# Fitting a minibinder to an Alba-like protein, one substitution at a time

A proline sits in a helix on the target's surface, offering a small nonpolar ring with no backbone NH to donate a hydrogen bond. Nearby lie an acidic loop and strands bearing leucine and isoleucine. The target is a DNA/RNA-binding protein with an Alba-like domain, from the TACK group of archaea.

Target sequence: MFDAKMIEKTIDYTVEKFLITNEPVMELAMNVLEVLNKIGKITIKGKDESCPATVSVANIITQNVLNGTTKTDKISLSSEISDDGRMISTIEIIITKISN

Starting minibinder, 78 residues: MSEEEKAFDRIEELISKALKKAREKVEKLGDLSPDERQKVFEEEMAKVFRKVRKIQIKDKDAKEKIAELFVEAAAEFQ

Predicted structure:
């Protein structure tokens, strides 16, 4: 009988800043949750058209998945120069686990 | 009312309208998956983010408060 090889996604738990991409926000939230559960703190960052998704991920974690066990510590709206030289909006949200 | 206060009120109004529009679209479309529902919200908020960038608020405290308004809208949309 052949055992199916289990393919396990590897999450880089050394990353304190998680870049939000165009993937579905529920998948992004689960990845962020894994880091948050392991490290207790994470910064999520969205650039340009990913800013709304960044807000959604933060809300999914704090309001739906880990309601009452996490909070947003800081929210920063800023700007940076993208690789193509355009000024784009950025948002950074720090999420922490609430200590007992 | 100062120009900064007018800009902040304008942004708050834009977020409120976008939230209302996102809710109306979700009601009309019906039967959306969780990801599809959030996409509607994200599309409406993207319009506001682009307008906020054009206004170019420079004060750090004002920018933080604006960012909080976006997060509050996401919570209300849930």

The binder faces that proline, P52, and its surroundings with its second and third helices. Every structure and binding effect described here is computed, not measured. Each mutant is compared with the parent sequence, meaning the best design so far, and a substitution is carried forward only if it improves on that parent.

## F70W

Suppose F70W is introduced into the binder. What happens to binding? It is predicted to weaken.

F70, on helix 3, only grazes the target's V55. Tryptophan offers more surface for packing, but the mutant cannot be placed on the target with confidence. The larger ring may simply lack room, and F70 stays.

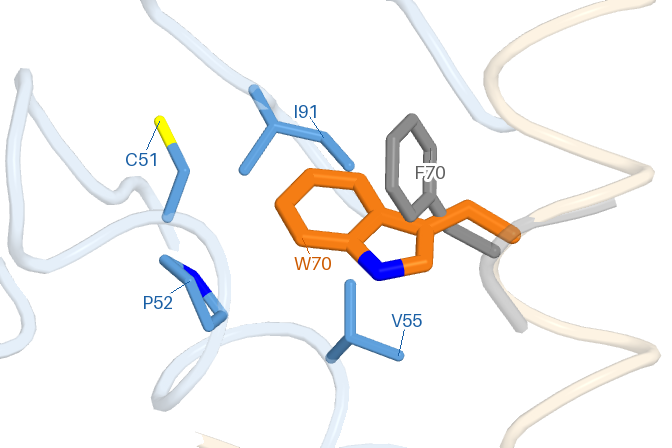
F70W beside target residues C51, P52, V55 and I91, with the old side chain in gray, the new one in orange and the target's residues in blue. Dashes in these pictures mark polar contacts in a single prediction; the text counts only contacts that most of the models share.

## E42Q

How would we characterise the effect of E42Q? Favourable: predicted binding improves.

E42, on helix 2, rests against the target's P52 and A53. Glutamine keeps that packing and also reaches the target's S56, forming a hydrogen bond. A neutral amide of the same length probably costs less to tuck against this largely nonpolar patch than a carboxylate does. E42Q joins the parent sequence.

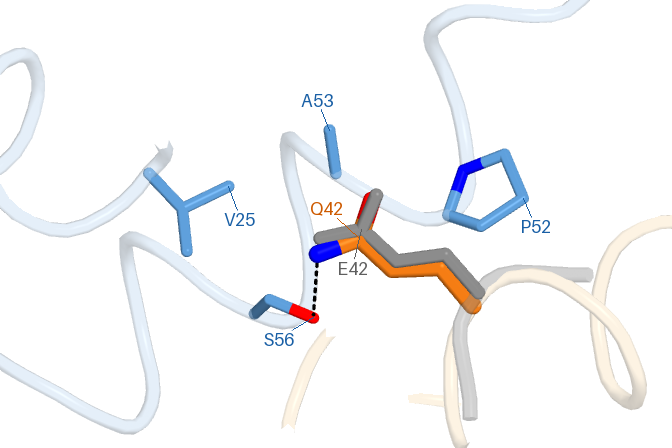
E42Q with target residues V25, P52, A53 and S56.

## F49G

Does binding get better or worse with F49G? Much worse, according to the prediction.

F49, on helix 2, spans the target's helical C51 and P52 and its strand residue L77. Glycine removes the whole side chain, and no reliable binding arrangement emerges. Lost hydrophobic packing is the likely cause, perhaps compounded by glycine's tendency to loosen helices. The parent keeps F49.

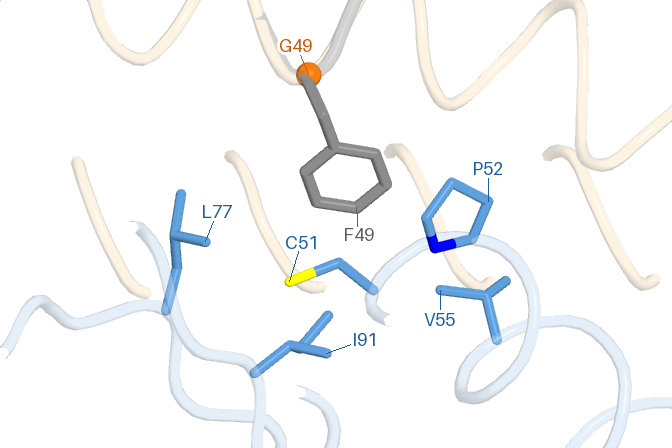
F49G laid onto the parent's pose, with target residues C51, P52, V55, L77 and I91.

## D35W

How does D35W change affinity for the target? It is expected to lower it sharply.

D35, on helix 2, hydrogen-bonds to the backbone of the target's V25 and M26 and leans against M26. A short carboxylate suits exposed backbone NH groups, whereas tryptophan is bulky and cannot accept those bonds in the same way. That may be why the mutant's position is uncertain. D35 stays.

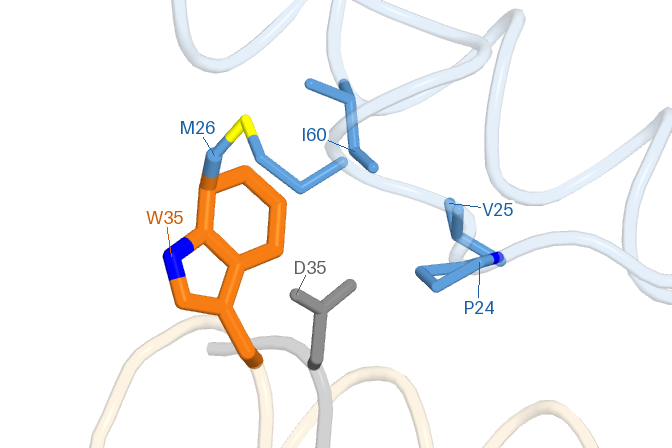
D35W with target residues P24, V25, M26 and I60.

## F49A

Up, down or flat: binding after F49A? Far down, in the prediction.

Alanine's methyl group cannot cover the target's C51, P52 and L77 as phenylalanine does, and again the complex is poorly defined. Since alanine is comfortable in helices, the alanine and glycine results together point to the missing ring more than to backbone flexibility. F49 is retained.

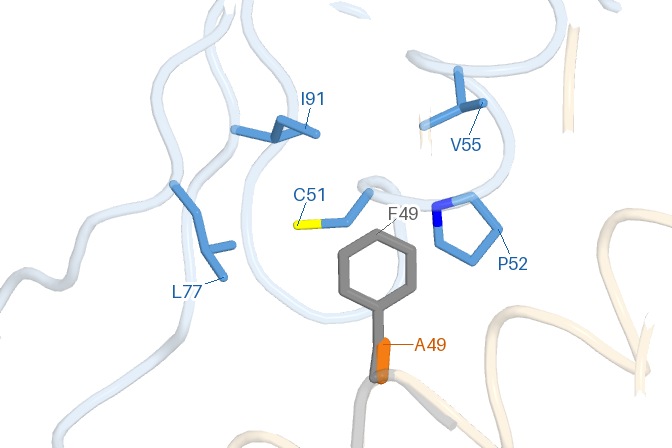
F49A laid onto the parent's pose, with target residues C51, P52, V55, L77 and I91.

## E64L

Suppose the binder carries E64L. What happens? Its modelled binding weakens greatly.

E64, on helix 3, forms a salt bridge with K74 on a target strand. Leucine has no charge to offer the lysine, so losing that pairing is a plausible explanation, though there is no dependable mutant structure to check it against. E64 remains.

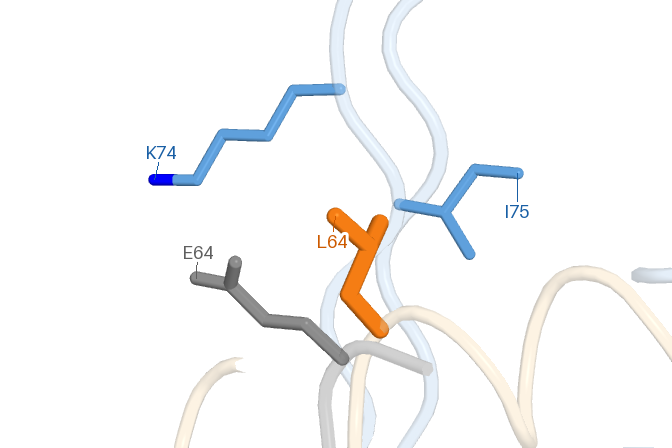
E64L with target residues K74 and I75.

## Q38N

What is the effect of Q38N? Neutral: predicted binding is about the same.

Q38, on helix 2, touches the target's V25 and hydrogen-bonds to S56. Asparagine, one carbon shorter, keeps the V25 contact but loses the bond, and the binder's Q42 also lets go of S56. These hydrogen bonds seem to add little here. With no gain, the parent is unchanged.

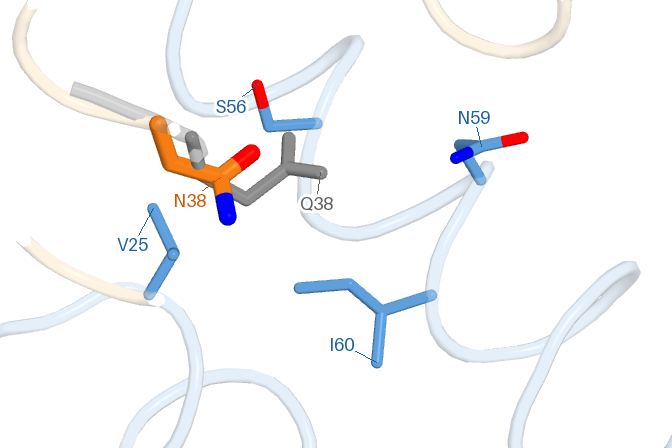
Q38N with target residues V25, S56, N59 and I60.

## F41Q

Is binding better or worse with F41Q? Worse, the computation suggests.

F41, on helix 2, only brushes the target's V55 and S56. Glutamine hydrogen-bonds to S56, and the binder's V71 gains a backbone hydrogen bond to the target's N59. However, the binder's D35 loses its bond and packing with M26, and Q42 loses its bond to S56. The new contacts apparently do not repay that disturbance, so F41 stays.

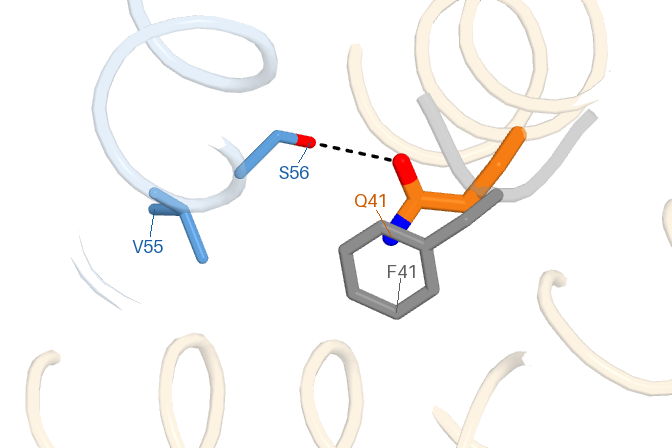
F41Q with target residues V55 and S56.

## K63H

What does K63H do to affinity? It lowers the predicted affinity.

In the parent, K63 on helix 3 makes only glancing contact with the target's L77. Histidine adds a hydrogen bond to the L77 backbone, which looks helpful, so the contacts do not explain the decline. The substitution is dropped.

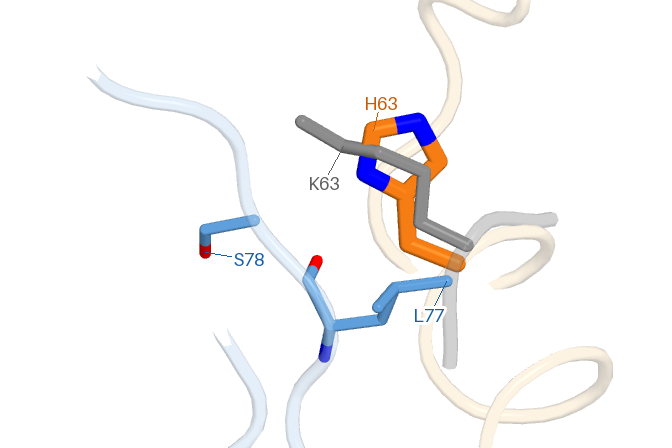
K63H with target residues L77 and S78.

## F41L

Up, down or flat after F41L? Computed binding goes down.

Leucine gives up phenylalanine's light touch on the target's V55 and S56 and finds no lasting contact. Backbone hydrogen bonds to the target's N59 also shift, from the binder's A74 and A75 to V71. As both glutamine and leucine disturb contacts elsewhere, F41 may help set how the helices sit. It is kept.

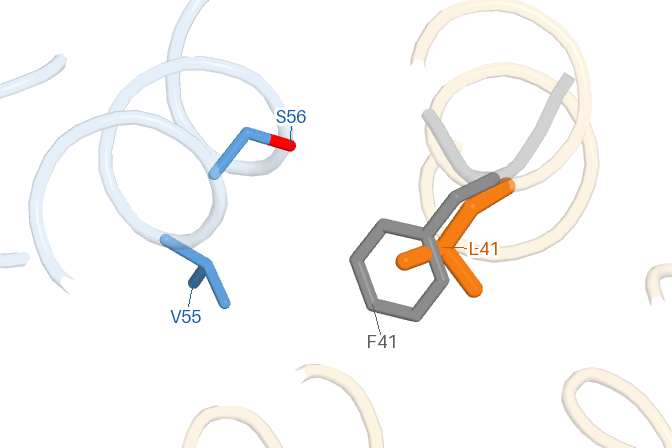
F41L with target residues V55 and S56.

## D35F

Suppose we introduce D35F. How does binding respond? It is predicted to weaken severely.

Phenylalanine's side chain cannot reproduce aspartate's hydrogen bonds to the target backbone at V25 and M26, and the mutant finds no convincing placement. As with tryptophan, extra nonpolar surface seems a poor trade for those bonds. D35 stays.

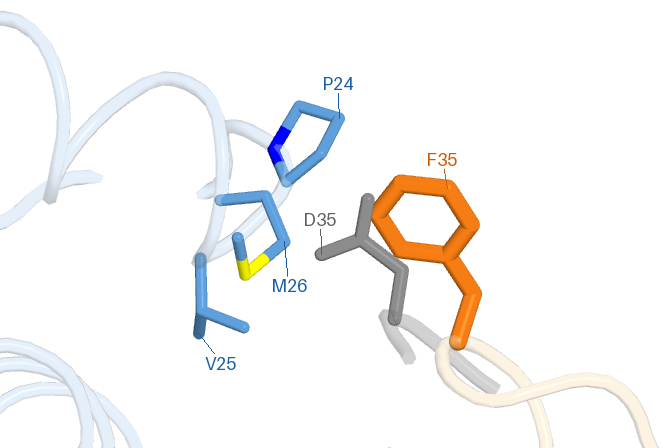
D35F with target residues P24, V25 and M26.

## M45W

How would we describe the effect of M45W? Strongly unfavourable: modelled binding suffers badly.

M45, on helix 2, lies against the target's P52. Methionine is slender and can bend around the proline ring, while tryptophan is broad and rigid. Crowding is a reasonable guess, although the mutant's geometry is too uncertain to show it. The parent keeps M45.

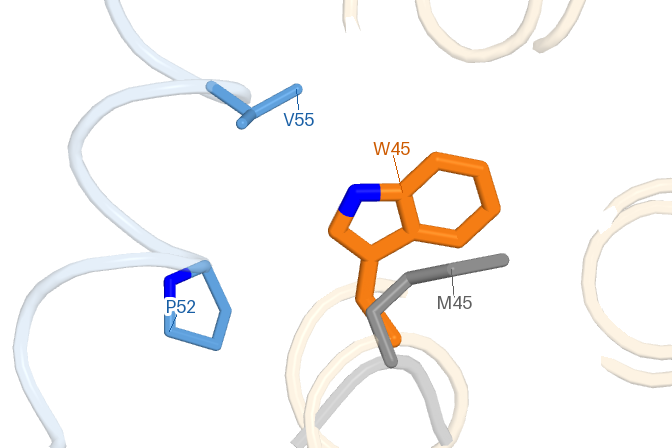
M45W with target residues P52 and V55.

## A46L

With A46L, does the binder's hold on the target tighten or loosen? It tightens, by the prediction.

A46, on helix 2, scarcely reaches the target's E49 and P52. Leucine packs against both, probably filling space that alanine leaves empty. Elsewhere, the binder's A74 settles onto the target's V55. The gain comes even though the binder's Q42 loses its hydrogen bond to S56 and its K60 now lies near the target's like-charged K74. The parent sequence becomes E42Q/A46L.

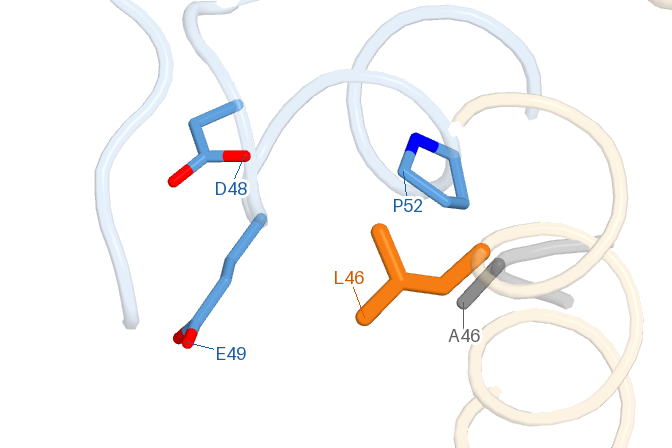
A46L with target residues D48, E49 and P52.

## K60Q

How does K60Q change affinity? It is expected to leave it about the same.

Glutamine removes the positive charge that K60, on helix 3, holds near the target's K74, but makes no persistent contact itself. The binder's E68 also loses its packing against the target's I75. Either the repulsion is mild or the changes offset each other. K60Q is not carried forward.

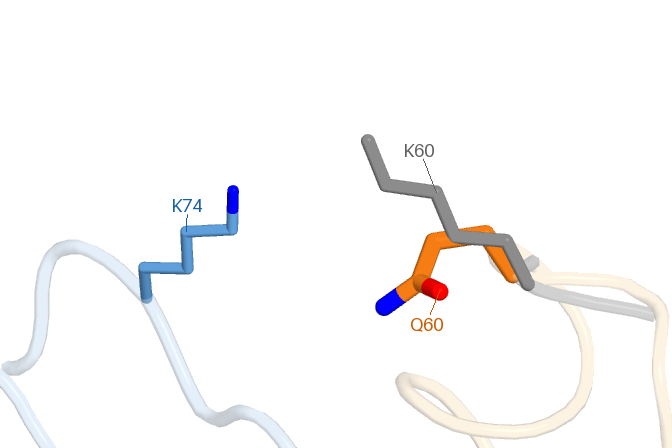
K60Q with target residue K74.

## Q42Y

Up, down or flat: binding after Q42Y? Steeply down, as modelled.

Tyrosine still meets the target's P52 and A53, and the binder's R53 gains contact with the target's S79. But the binder's L46 comes off P52, while E68 and V71 on helix 3 come off the target's I75. The large ring seems to keep its own contacts at the expense of the wider fit. Q42 remains.

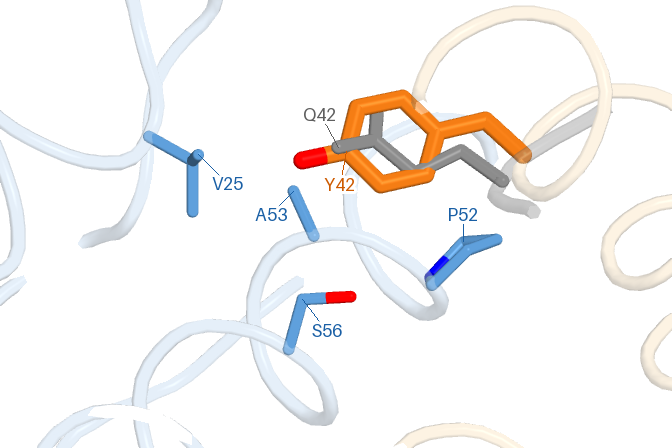
Q42Y with target residues V25, P52, A53 and S56.

## Q38D

Suppose Q38D is introduced. What happens to binding? It is predicted to improve.

Aspartate retains glutamine's contact with the target's V25 and its hydrogen bond to S56, and the binder's nearby D35 gains a bond to the V25 backbone. Shortening alone is unlikely to be the reason, since the similarly sized asparagine makes little difference, albeit in an earlier parent. A short carboxylate may hold the serine hydroxyl while letting D35 settle in. The parent sequence is now Q38D/E42Q/A46L.

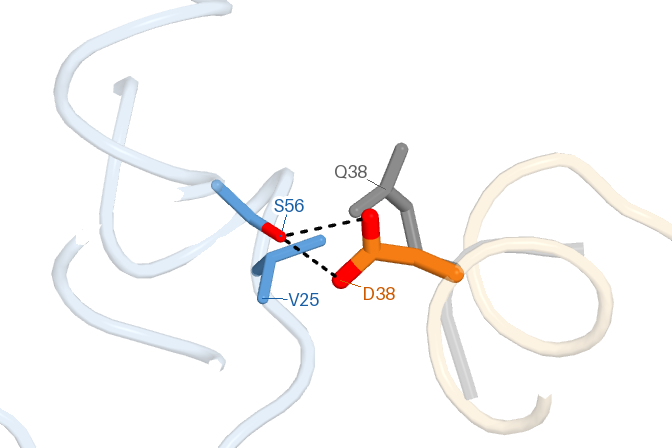
Q38D with target residues V25 and S56.

## D35M

What effect does D35M have? A very unfavourable one on computed binding.

D35 sits against the target's P24 and M26 and bonds to the backbone of V25 and M26. Methionine offers only packing against V25. The binder's D38 loses contact with V25, and its V71 and A74 leave V55. A new backbone hydrogen bond from F49 to the target's S89 and a salt bridge from R53 to the target's D48 do not compensate. Even a flexible replacement fares badly, which again implicates the lost aspartate bonds. D35 stays.

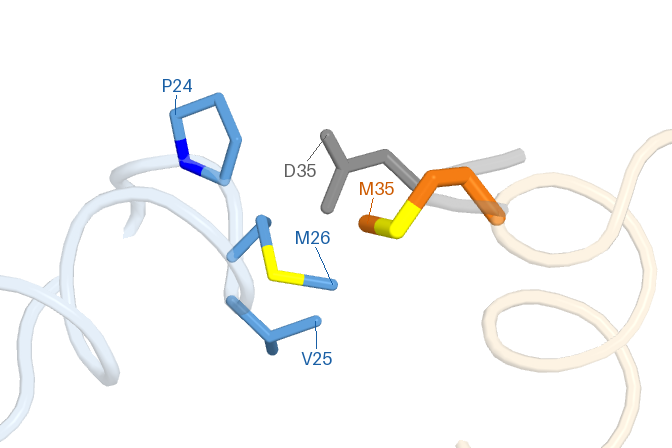
D35M with target residues P24, V25 and M26.

## Q42V

Is binding better or worse with Q42V? Much worse, the prediction says.

Glutamine lies along the target's P52 and A53, whereas the valine mutant has no well-defined position on the target. Valine is shorter, branches close to the backbone and is less suited to helices. Alongside the tyrosine result, this suggests that the position needs a long, slim side chain. Q42 is kept.

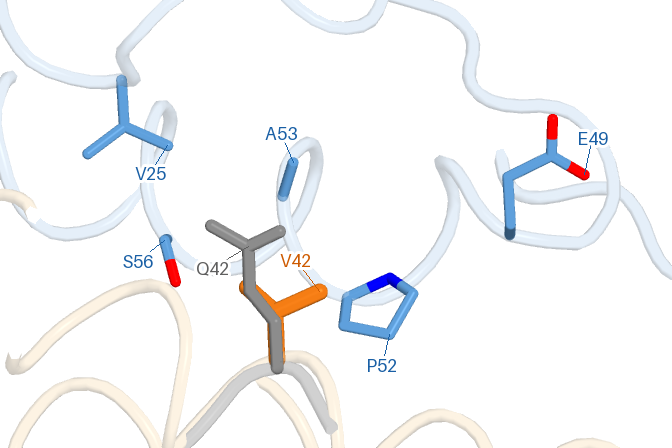
Q42V laid onto the parent's pose, with target residues V25, E49, P52, A53 and S56.

## K63T

Up, down or flat after K63T? Predicted binding is essentially flat.

Threonine, like lysine, only skims the target's L77. The binder's F49 gains a backbone hydrogen bond to the target's S89, with no evident benefit. Lysine appears dispensable here, though the histidine result shows that not every replacement is tolerated. The parent is unchanged.

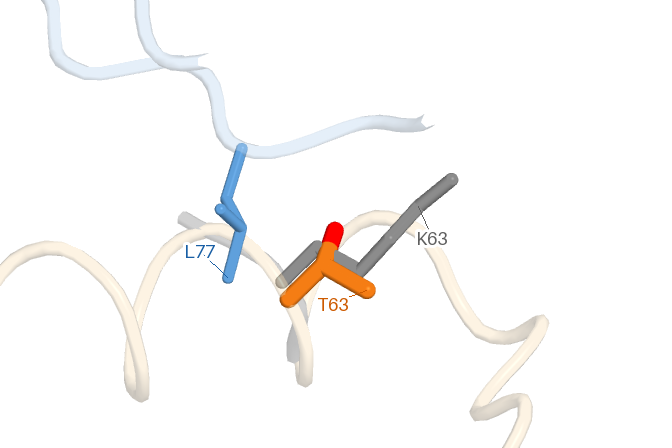
K63T with target residue L77.

## The resulting design

The best design overall is Q38D/E42Q/A46L. It is predicted to bind far better than the starting minibinder, and its interface is modelled with confidence. All three substitutions lie on helix 2.

Final sequence: MSEEEKAFDRIEELISKALKKAREKVEKLGDLSPDERDKVFQEEMLKVFRKVRKIQIKDKDAKEKIAELFVEAAAEFQ

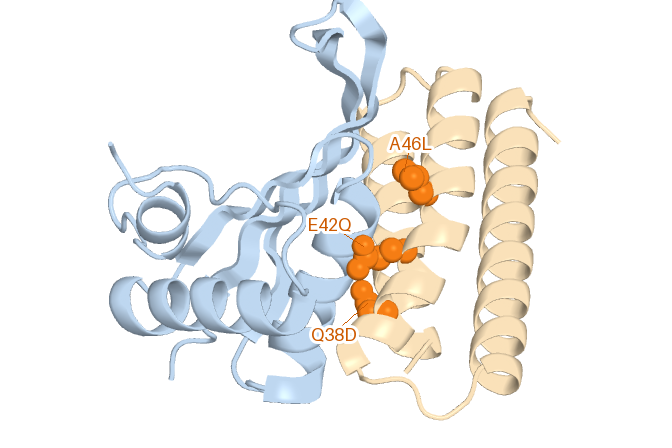
The whole final complex, with the target in pale blue, the binder in pale orange and the side chains changed by Q38D/E42Q/A46L as orange spheres.

## What this target wants from a binder

The predictions favour close, carefully sized packing around the target's P52. On the binder, that means a slim, neutral glutamine at 42, a flexible methionine at 45, leucine in preference to alanine at 46, and a phenylalanine at 49 that also reaches the target's C51, L77 and I91. Phenylalanine is preferred at 41 too, despite its slight direct contact.

Near the target's V25 and M26, the predictions favour short acidic side chains: aspartate at binder position 35 to bond with the backbone, and aspartate at 38 to bond with S56. On helix 3, the binder's I66, A67, V71 and A74 provide nonpolar packing across the target's L77, I75, V55 and N59. E64 is worth keeping, although its salt bridge to K74 comes from an earlier parent and is not among the final contacts. Positions 60 and 63 allow some variation.

The changes to avoid, on these predictions, are hydrophobic replacements at 35 or 64, tiny residues at 49, tyrosine or valine at 42, and tryptophan at 45 or 70. An added hydrogen bond is no guarantee of better modelled binding, so judge each substitution by what happens across the whole interface.